# Fitting a nanobody to plant nuclear transport factor 2

A phenylalanine sits on a beta strand just past a turn of two glycines in the target, nuclear transport factor 2 from a flowering plant (Mesangiospermae). Such a ring offers a hydrophobic surface, while glycines leave their backbone open to hydrogen bonds.

Target sequence: MDADAVAKAFVEHYYRTFDTNRPALVSLYQDGSMLTFEGQQFLGAAAIAGKLGSLPFAQCHHDINTVDCQPSGPQGGMLVFVSGSLRTGPDEHPLKFSQMFQLLPAGGNFYVQNDMFRLNYG

Starting nanobody (VHH), the binder: QVQLQESGGGLVQAGGSLRLSCTTSGFTSKYGWMSWFRQAPGEEREFVGAILTSTGYTDYADSVKGRFTISRDNAKNTFYLQMNSLKTEDTAVYYCAAKDSLIGLLESDLVYWGQGTQVTVSS

Structure prediction before any mutation:
């Protein structure tokens, strides 16, 4: 399905940007966007960018293991569910994580309406 | 090399219809948007609508919803803007644009523009 290809392209772009130019992530979000990060909620692109920029991830690398995708309603939206591991510095052990994105079309673009991130402790 | 060429503009009376065409060459992205914009004299360029090349999903500005329809003919590499129930405020130069990315995150994202075609709606 073409939706899988869109989801994989988004995931590649998102984590490459996170790992190499994190401040640029602000442009993925809008005023109505919400991030839940380890149970704490942030509303709007500015608050979300502030949270992501405050993370103590000096040298960050995401390894993506799985990407699942399915439609989100009749308006061309898409749910994307990611699992993988994350290194936050050169000698740090990987941390397992899960992340869900809801992508919505607007103005000839996709943007992130909802974003939920969880480290998988265990 | 991506090239876009609009056609079908002209003069039409209010309440009338007009169909614009955008013929593309060199644009092969499965993950891109084909969009229509318009610009009236003294105003900023305004989003009209877009179609996602991979799935055919369409998105429209509120001002044209229900009156304008975007469609495509992949065999002819052509995208259309069907404009119905035209109003004098629809008068503008209409531009076809192609975006070779799903998300316009950076200023360096590639956007290709046509030359524009004039649409004039008289009362």
């Amino acid at each position: 399905m073409d939706a899988d290809a869109v989801a994989k392209a988004f995931v590649e772009h998102y984590y490459r940007t996170f790992d190499t130019n994190r401040p640029a992530l602000v442009s993925l979000y809008q005023d109505g966007s919400m991030l839940t990060f380890e149970g704490q909620q942030f509303l709007g692109a500015a608050a979300i960018a502030g949270k992501l920029g405050s993370l103590p991830f000096a040298q960050c690398h995401h390894d993506i293991n799985t990407v699942d995708c399915q439609p989100s309603g009749p308006q061309g939206g898409m749910l994307v569910f990611v699992s993988g591991s994350l290194r936050t510095g050169p000698d740090e052990h990987p941390l397992k994580f899960s992340q869900m994105f809801q992508l919505l079309p607007a103005g000839g673009n996709f943007y992130v309406q909802n974003d939920m991130f969880r480290l998988n402790y265990g | 090399q991506v090239q876009l060429q609009e056609s079908g503009g002209g003069l039409v009376q209010a309440g009338g219809s007009l169909r614009l065409s955008c013929t593309t060459s060199g644009f092969t992205s499965k993950y891109g948007w084909m969009s229509w914009f318009r610009q009236a004299p003294g105003e900023e360029r305004e989003f009209v609508g877009a179609i996602l090349t991979s799935t055919g999903y369409t998105d429209y500005a509120d001002s044209v919803k229900g009156r304008f329809t975007i469609s495509r003919d992949n065999a002819k590499n052509t995208f259309y803007l069907q404009m119905n129930s035209l109003k004098t405020e629809d008068t503008a130069v209409y531009y076809c644009a192609a975006k070779d990315s799903l998300i316009g995150l950076l200023e360096s994202d590639l956007v290709y523009w046509g030359q524009g075609t004039q649409v004039t709606v008289s009362s």

All structures and binding outcomes here came from computation, not measurement. Each step added mutations to the best design so far, the baseline, and was compared with it. Residues are numbered sequentially along each chain, not by an antibody scheme.

## The three binding loops

Step 1 tried W33S+Y57K, in CDR1 and CDR2, and computed binding went down. Neither this variant nor the starting nanobody could be placed reliably on the target, so contacts could not explain the cost of trading two aromatic rings for polar side chains.

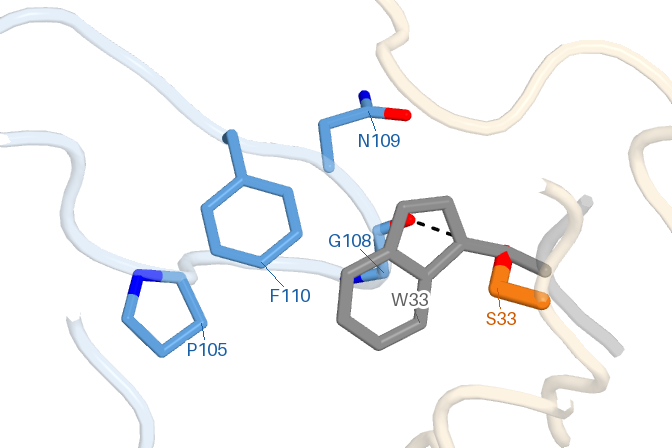
W33S is shown with the old side chain in gray, the new one in orange, and target Pro105, Gly108, Asn109 and Phe110 in blue. Dashes in these pictures mark polar contacts in a single prediction; the discussion ignores those that don't recur across predictions.

In step 2, D59Q+K99S+I103N was predicted to destabilize the complex. It removed one charge from CDR2 and another from CDR3, and made a hydrophobic CDR3 residue polar. The binding geometry stayed uncertain, leaving the cause open.

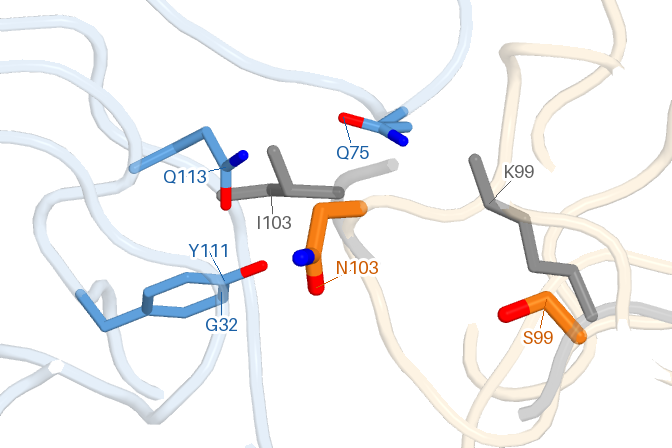
I103N and K99S appear with target Gly32, Gln75, Tyr111 and Gln113, with the old binder overlaid on the new pose.

With W33D+T55K+D59K in step 3, computed binding again fell. These mutations added two charges and reversed a third across CDR1 and CDR2, but gave no dependable structure to interpret. The starting sequence remained the baseline.

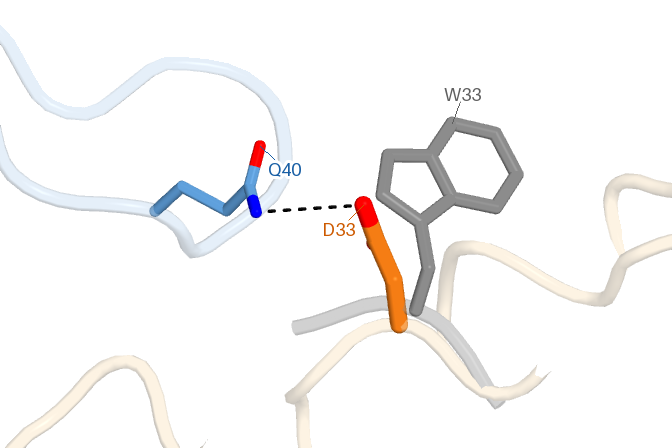
W33D is drawn with target Gln40, with the old binder overlaid on the new pose.

## CDR2 and the surface around target Pro105

Step 4 introduced Y57V+I103V+S108T, and the modelled interface improved. A credible pose emerged, with Val57 of CDR2 resting against target Gly76 and Pro105. In CDR3, Val103 only grazed target His13, and Thr108 did the same at target Asn109. A compact valine may suit the shallow surface of a glycine and a proline, though its share of the gain was not isolated. All three mutations were kept.

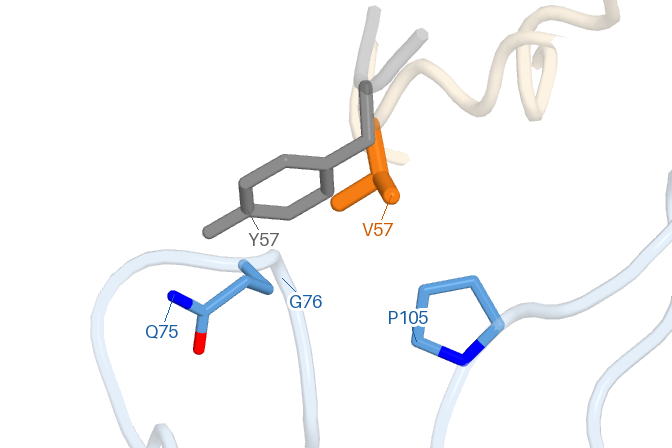
Y57V is shown beside target Gln75, Gly76 and Pro105.

Step 5, V57Y+L105R+T108S, sent computed binding sharply down. It reversed two recent mutations and put a charge at binder position 105, where leucine had lain against target Val6. Arginine would be an awkward partner for that nonpolar side chain, but the variant had no trustworthy pose to confirm this, and it was dropped.

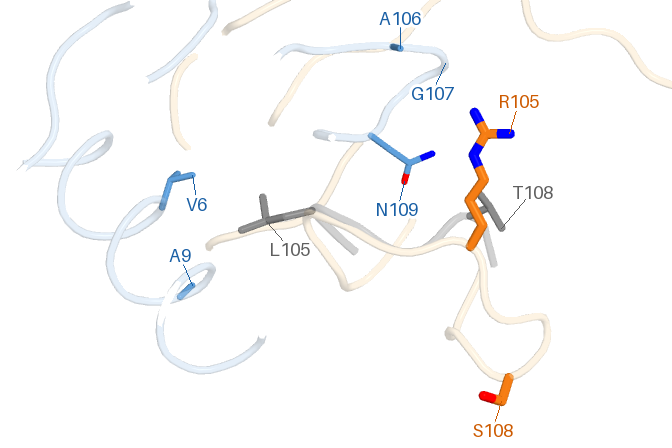
L105R and T108S are overlaid on the earlier pose, with target Val6, Ala9, Ala106, Gly107 and Asn109.

## CDR3 between the first helix and the glycine turn

Computed binding went up with Y31T+L106W in step 6. In CDR1, Tyr31 had lacked a steady partner, whereas Thr31 met Ala5 and Ala9 on the target's first helix. In CDR3, Leu106 had touched target Phe10 and His13. Trp106 instead lay against target Gly108 and hydrogen-bonded to the backbone of Gly107 and Gly108. Tryptophan's flat ring and NH donor plausibly suit such exposed backbone.

The interface also rearranged. Binder Leu102 gained packing against target Phe10 and a backbone-to-backbone hydrogen bond with Phe110, the phenylalanine past the turn. Binder Leu52 reached target Val6, while binder Trp33 left target Pro105. This design became the baseline.

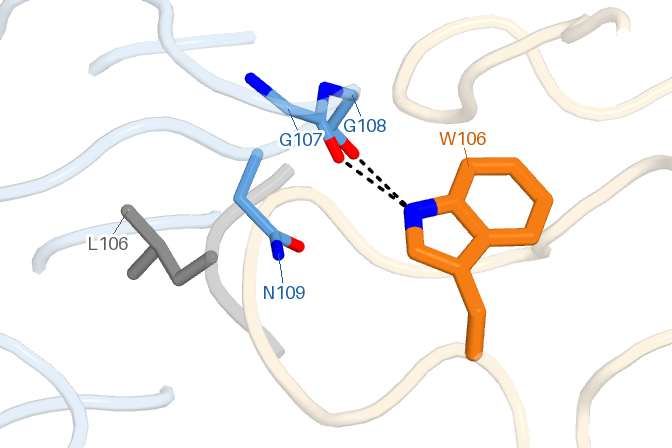
L106W appears with target Gly107, Gly108 and Asn109, with the old binder overlaid on the new pose.

In step 7, A50Y+L102Y made the modelled interface deteriorate badly. Binder Leu102 had nestled among target Val6, Ala9, Phe10 and Phe110, and Ala50 of CDR2 had just reached target Gly108. One or both spaces may have been too tight for tyrosine. No reliable pose remained, and the pair was discarded.

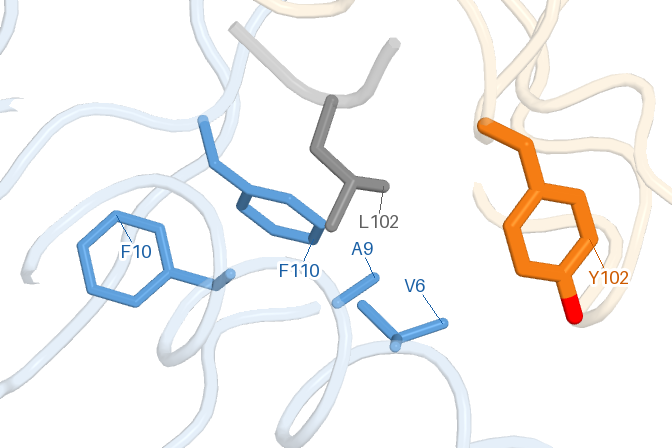
L102Y is overlaid on the earlier pose, among target Val6, Ala9, Phe10 and Phe110.

Step 8 combined T53V+S54A+L105S and was predicted to stabilize the complex. In CDR2, position 53 still had no lasting contact, and Ala54 leaned on target Asp2 as serine had. Binder Leu105 had by now lost steady contact with the target, and its replacement brushed target Asn109. Binder Thr31 gained target Val6. Shedding an idle hydrophobic side chain may have helped, but these small shifts did not clearly explain the gain. All three mutations were carried forward.

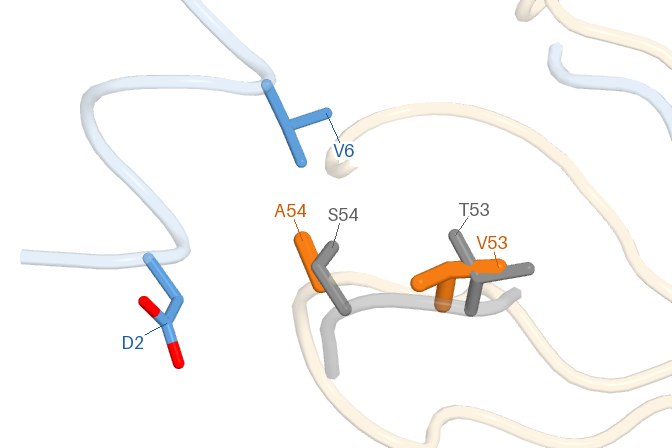
S54A and T53V are shown with target Asp2 and Val6.

Computed binding dropped steeply in step 9, with V103S+W106G. Binder Val103 had settled into a largely hydrophobic patch of target Phe10, His13, Leu28 and Phe110, for which a small polar serine is probably a poor match. Glycine at binder position 106 removed the ring that had covered the turn. The variant could no longer be placed with confidence, and the baseline stood.

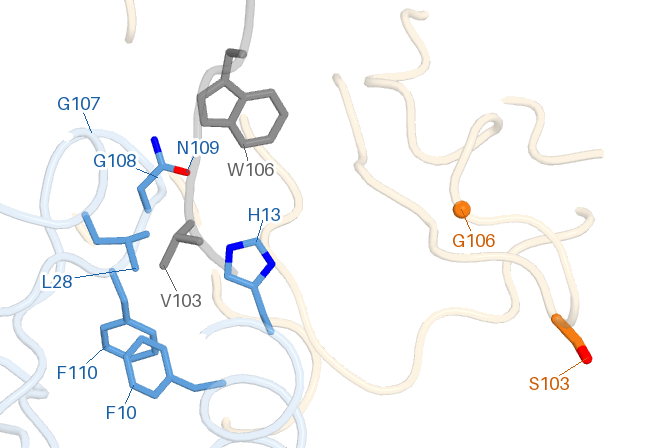
V103S and W106G are overlaid on the earlier pose, with target Phe10, His13, Leu28 and Gly107 through Phe110.

Step 10 restored three starting residues through V57Y+V103I+W106L, and the modelled interface deteriorated. Binder Tyr57 kept valine's partners and added packing and a backbone hydrogen bond at target Gln75. Binder Ile103 exchanged target His13 for Tyr111, and its backbone bonded to target Asn109. However, binder Leu106 made no steady contact, binder Asp59 lost its packing against target Pro105 and Ala106, and binder Thr31 left target Val6. The new contacts apparently did not repay the looser hold around the turn, and none of the reversions was kept.

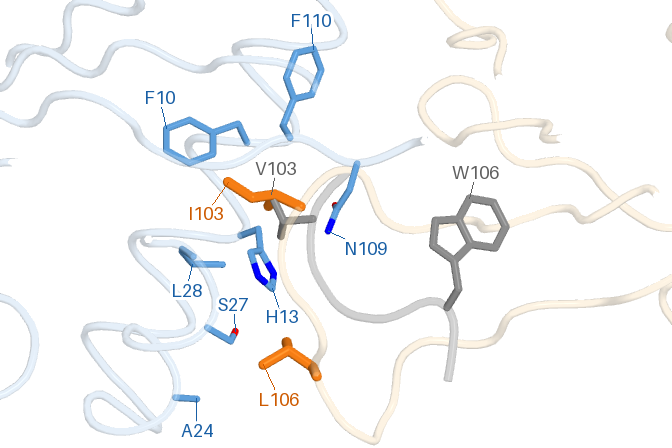
V103I and W106L appear with target Phe10, His13, Ala24, Ser27, Leu28, Asn109 and Phe110.

## Both sides of target Phe110

W33Q+A54V+D59N, in step 11, was predicted to destabilize the complex severely. Binder Trp33 had spanned target Gly108, Asn109 and Phe110, a surface that glutamine would struggle to cover. Binder Ala54 had touched target Asp2, and binder Asp59 had lain along target Pro105 and Ala106 while bonding to the Gly107 backbone. Losing the ring was a plausible cause, but the rejected variant gave no reliable structure to separate the three effects.

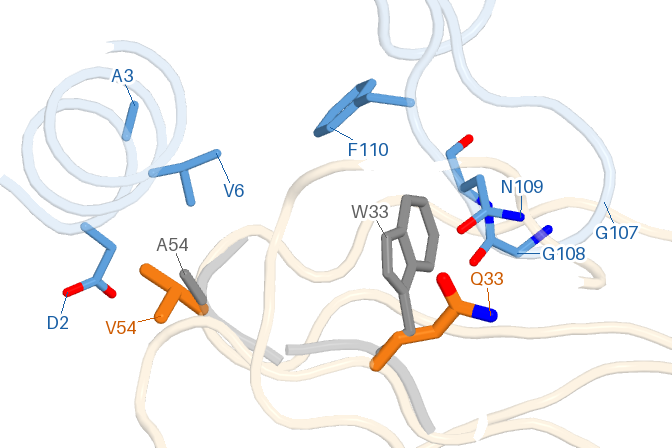
W33Q and A54V are overlaid on the earlier pose, with target Asp2, Ala3, Val6 and Gly107 through Phe110.

Step 12 made L102V+L110S in CDR3, and computed binding rose. Val102 kept target Ala9, Phe10 and the backbone bond to Phe110, although it gave up leucine's packing against Val6 and Phe110. The binder's own position 110 had no steady target contact before or after. The contacts did not explain the gain, though valine's preference for an extended backbone might support pairing with the target strand. Both mutations entered the baseline.

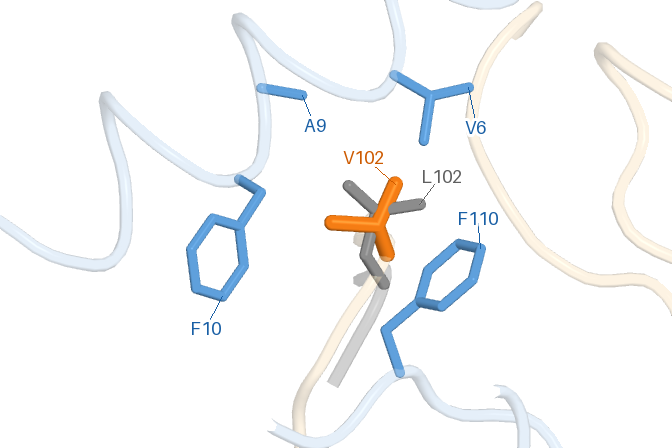
L102V is shown among target Val6, Ala9, Phe10 and Phe110.

With L52M+W106L in step 13, the modelled interface deteriorated greatly. In CDR2, Met52 touched target Val6 and Phe110 just as leucine had. Binder Leu106 again lost tryptophan's contacts with the glycine turn, and binder Val102 stopped packing against target Ala9 and Phe10. Together with steps 6, 9 and 10, this pointed to Trp106 as an anchor, without clearing methionine. Neither mutation was retained.

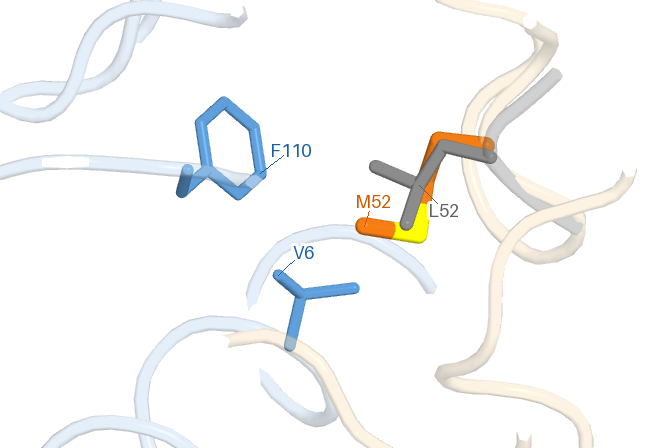
L52M is drawn beside target Val6 and Phe110.

## CDR1 and CDR3 along the target helices

Step 14, T31P+S35D+D59N, lowered computed binding by a wide margin. Binder Pro31 lost threonine's contacts with target Ala5 and Val6. Also in CDR1, Asp35 brushed target Gly107 and Gly108, perhaps leaving a charge without a partner, and framework Phe47 lost its packing against that Gly108. Binder Asn59 preserved aspartate's contacts, making the CDR1 mutations the likelier causes. The baseline was unchanged.

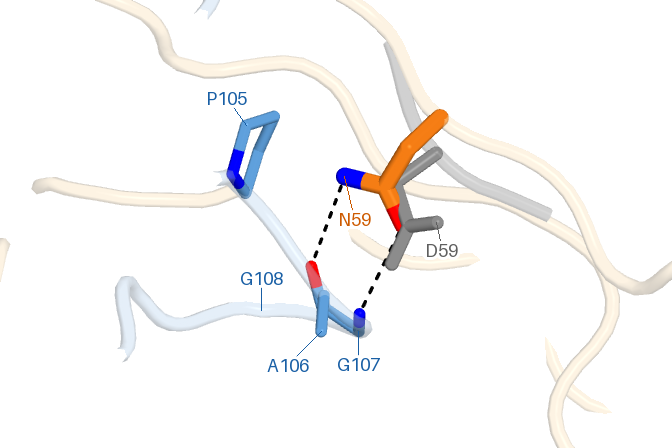
D59N appears with target Pro105, Ala106, Gly107 and Gly108.

In step 15, T31Y+S110I was predicted to destabilize the complex. Binder Tyr31 met target Val6 and Ala9 rather than Ala5 and Val6, while binder Ile110, like serine, found no steady partner. The larger ring may have fitted the helix less well, or the unpartnered isoleucine may have carried a cost. Both were set aside.

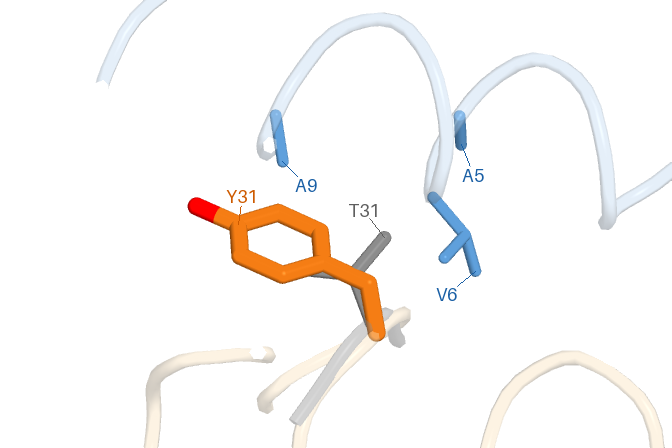
T31Y is shown against target Ala5, Val6 and Ala9.

Step 16 applied V102Y+V103I+G104P to CDR3, and computed binding went down. Tyr102 touched target Ala9 and His13 but lost Phe10 and the backbone bond to Phe110. Ile103 left the hydrophobic patch and only skimmed target Asn109. Pro104 met target Ser27 and Leu28 but lost glycine's backbone bond to Asn109.

New hydrogen bonds joined binder Trp33 to target Gly108 and binder Ser105 to target Asn109. Meanwhile, Trp33 stopped packing against Asn109, and binder Val57 and Asp59 left target Pro105. Isoleucine had occupied the patch in step 10, so the bulky tyrosine or rigid proline more likely displaced the loop. The variant was not kept.

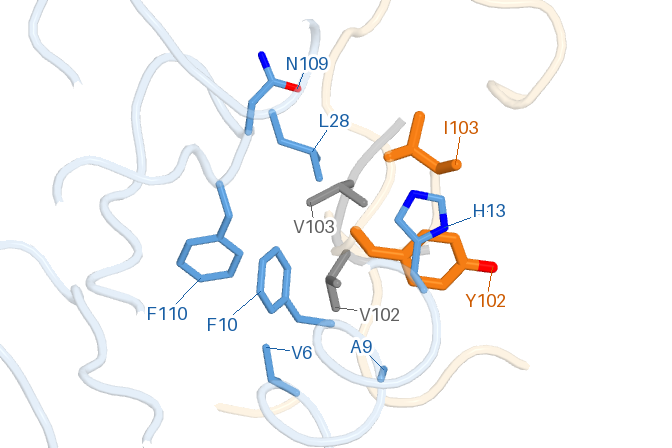
V102Y and V103I appear with target Val6, Ala9, Phe10, His13, Leu28, Asn109 and Phe110.

## The whole interface

The best design was the baseline set in step 12: QVQLQESGGGLVQAGGSLRLSCTTSGFTSKTGWMSWFRQAPGEEREFVGAILVATGVTDYADSVKGRFTISRDNAKNTFYLQMNSLKTEDTAVYYCAAKDSVVGSWETDSVYWGQGTQVTVSS

It carried Y31T+T53V+S54A+Y57V+L102V+I103V+L105S+L106W+S108T+L110S. Its computed binding was far better than that of the start, and its interface was modelled with moderate confidence.

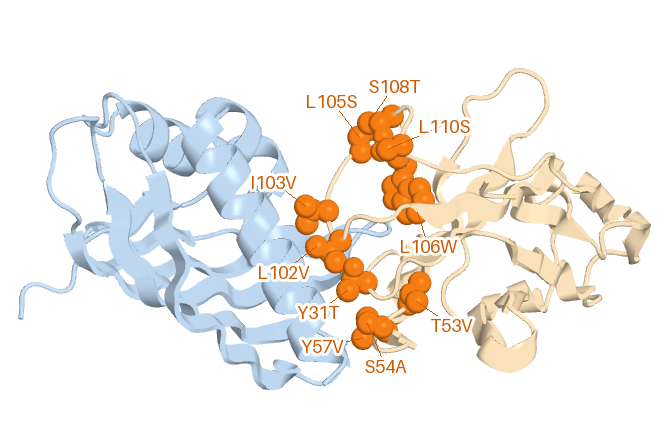
The final complex shows the target in pale blue and the binder in pale orange, with side chains that differ from the start as orange spheres.

The predictions favored a binder that filled the hydrophobic surface around target Phe10 and Phe110 while hydrogen-bonding to the glycine turn, although no mutation was tested alone. On the hydrophobic side, they preferred compact valines at binder positions 102 and 103, with backbone bonds from Val102 to target Phe110 and from Gly104 to target Asn109. At the turn, they favored the broad rings of binder Trp33 and Trp106, accompanied by Phe47 and the hydrogen bonds of Asp59 and Lys99. Modest side chains suited the rest: binder Thr31, Leu52, Ala54 and Thr55 along the first helix, and Val57 against target Gly76 and Pro105.

The predictions disfavored combinations that removed either tryptophan, put tyrosine at binder position 50 or 102, made position 103 polar, placed proline at 31 or 104, or added a charge at 35 or 105.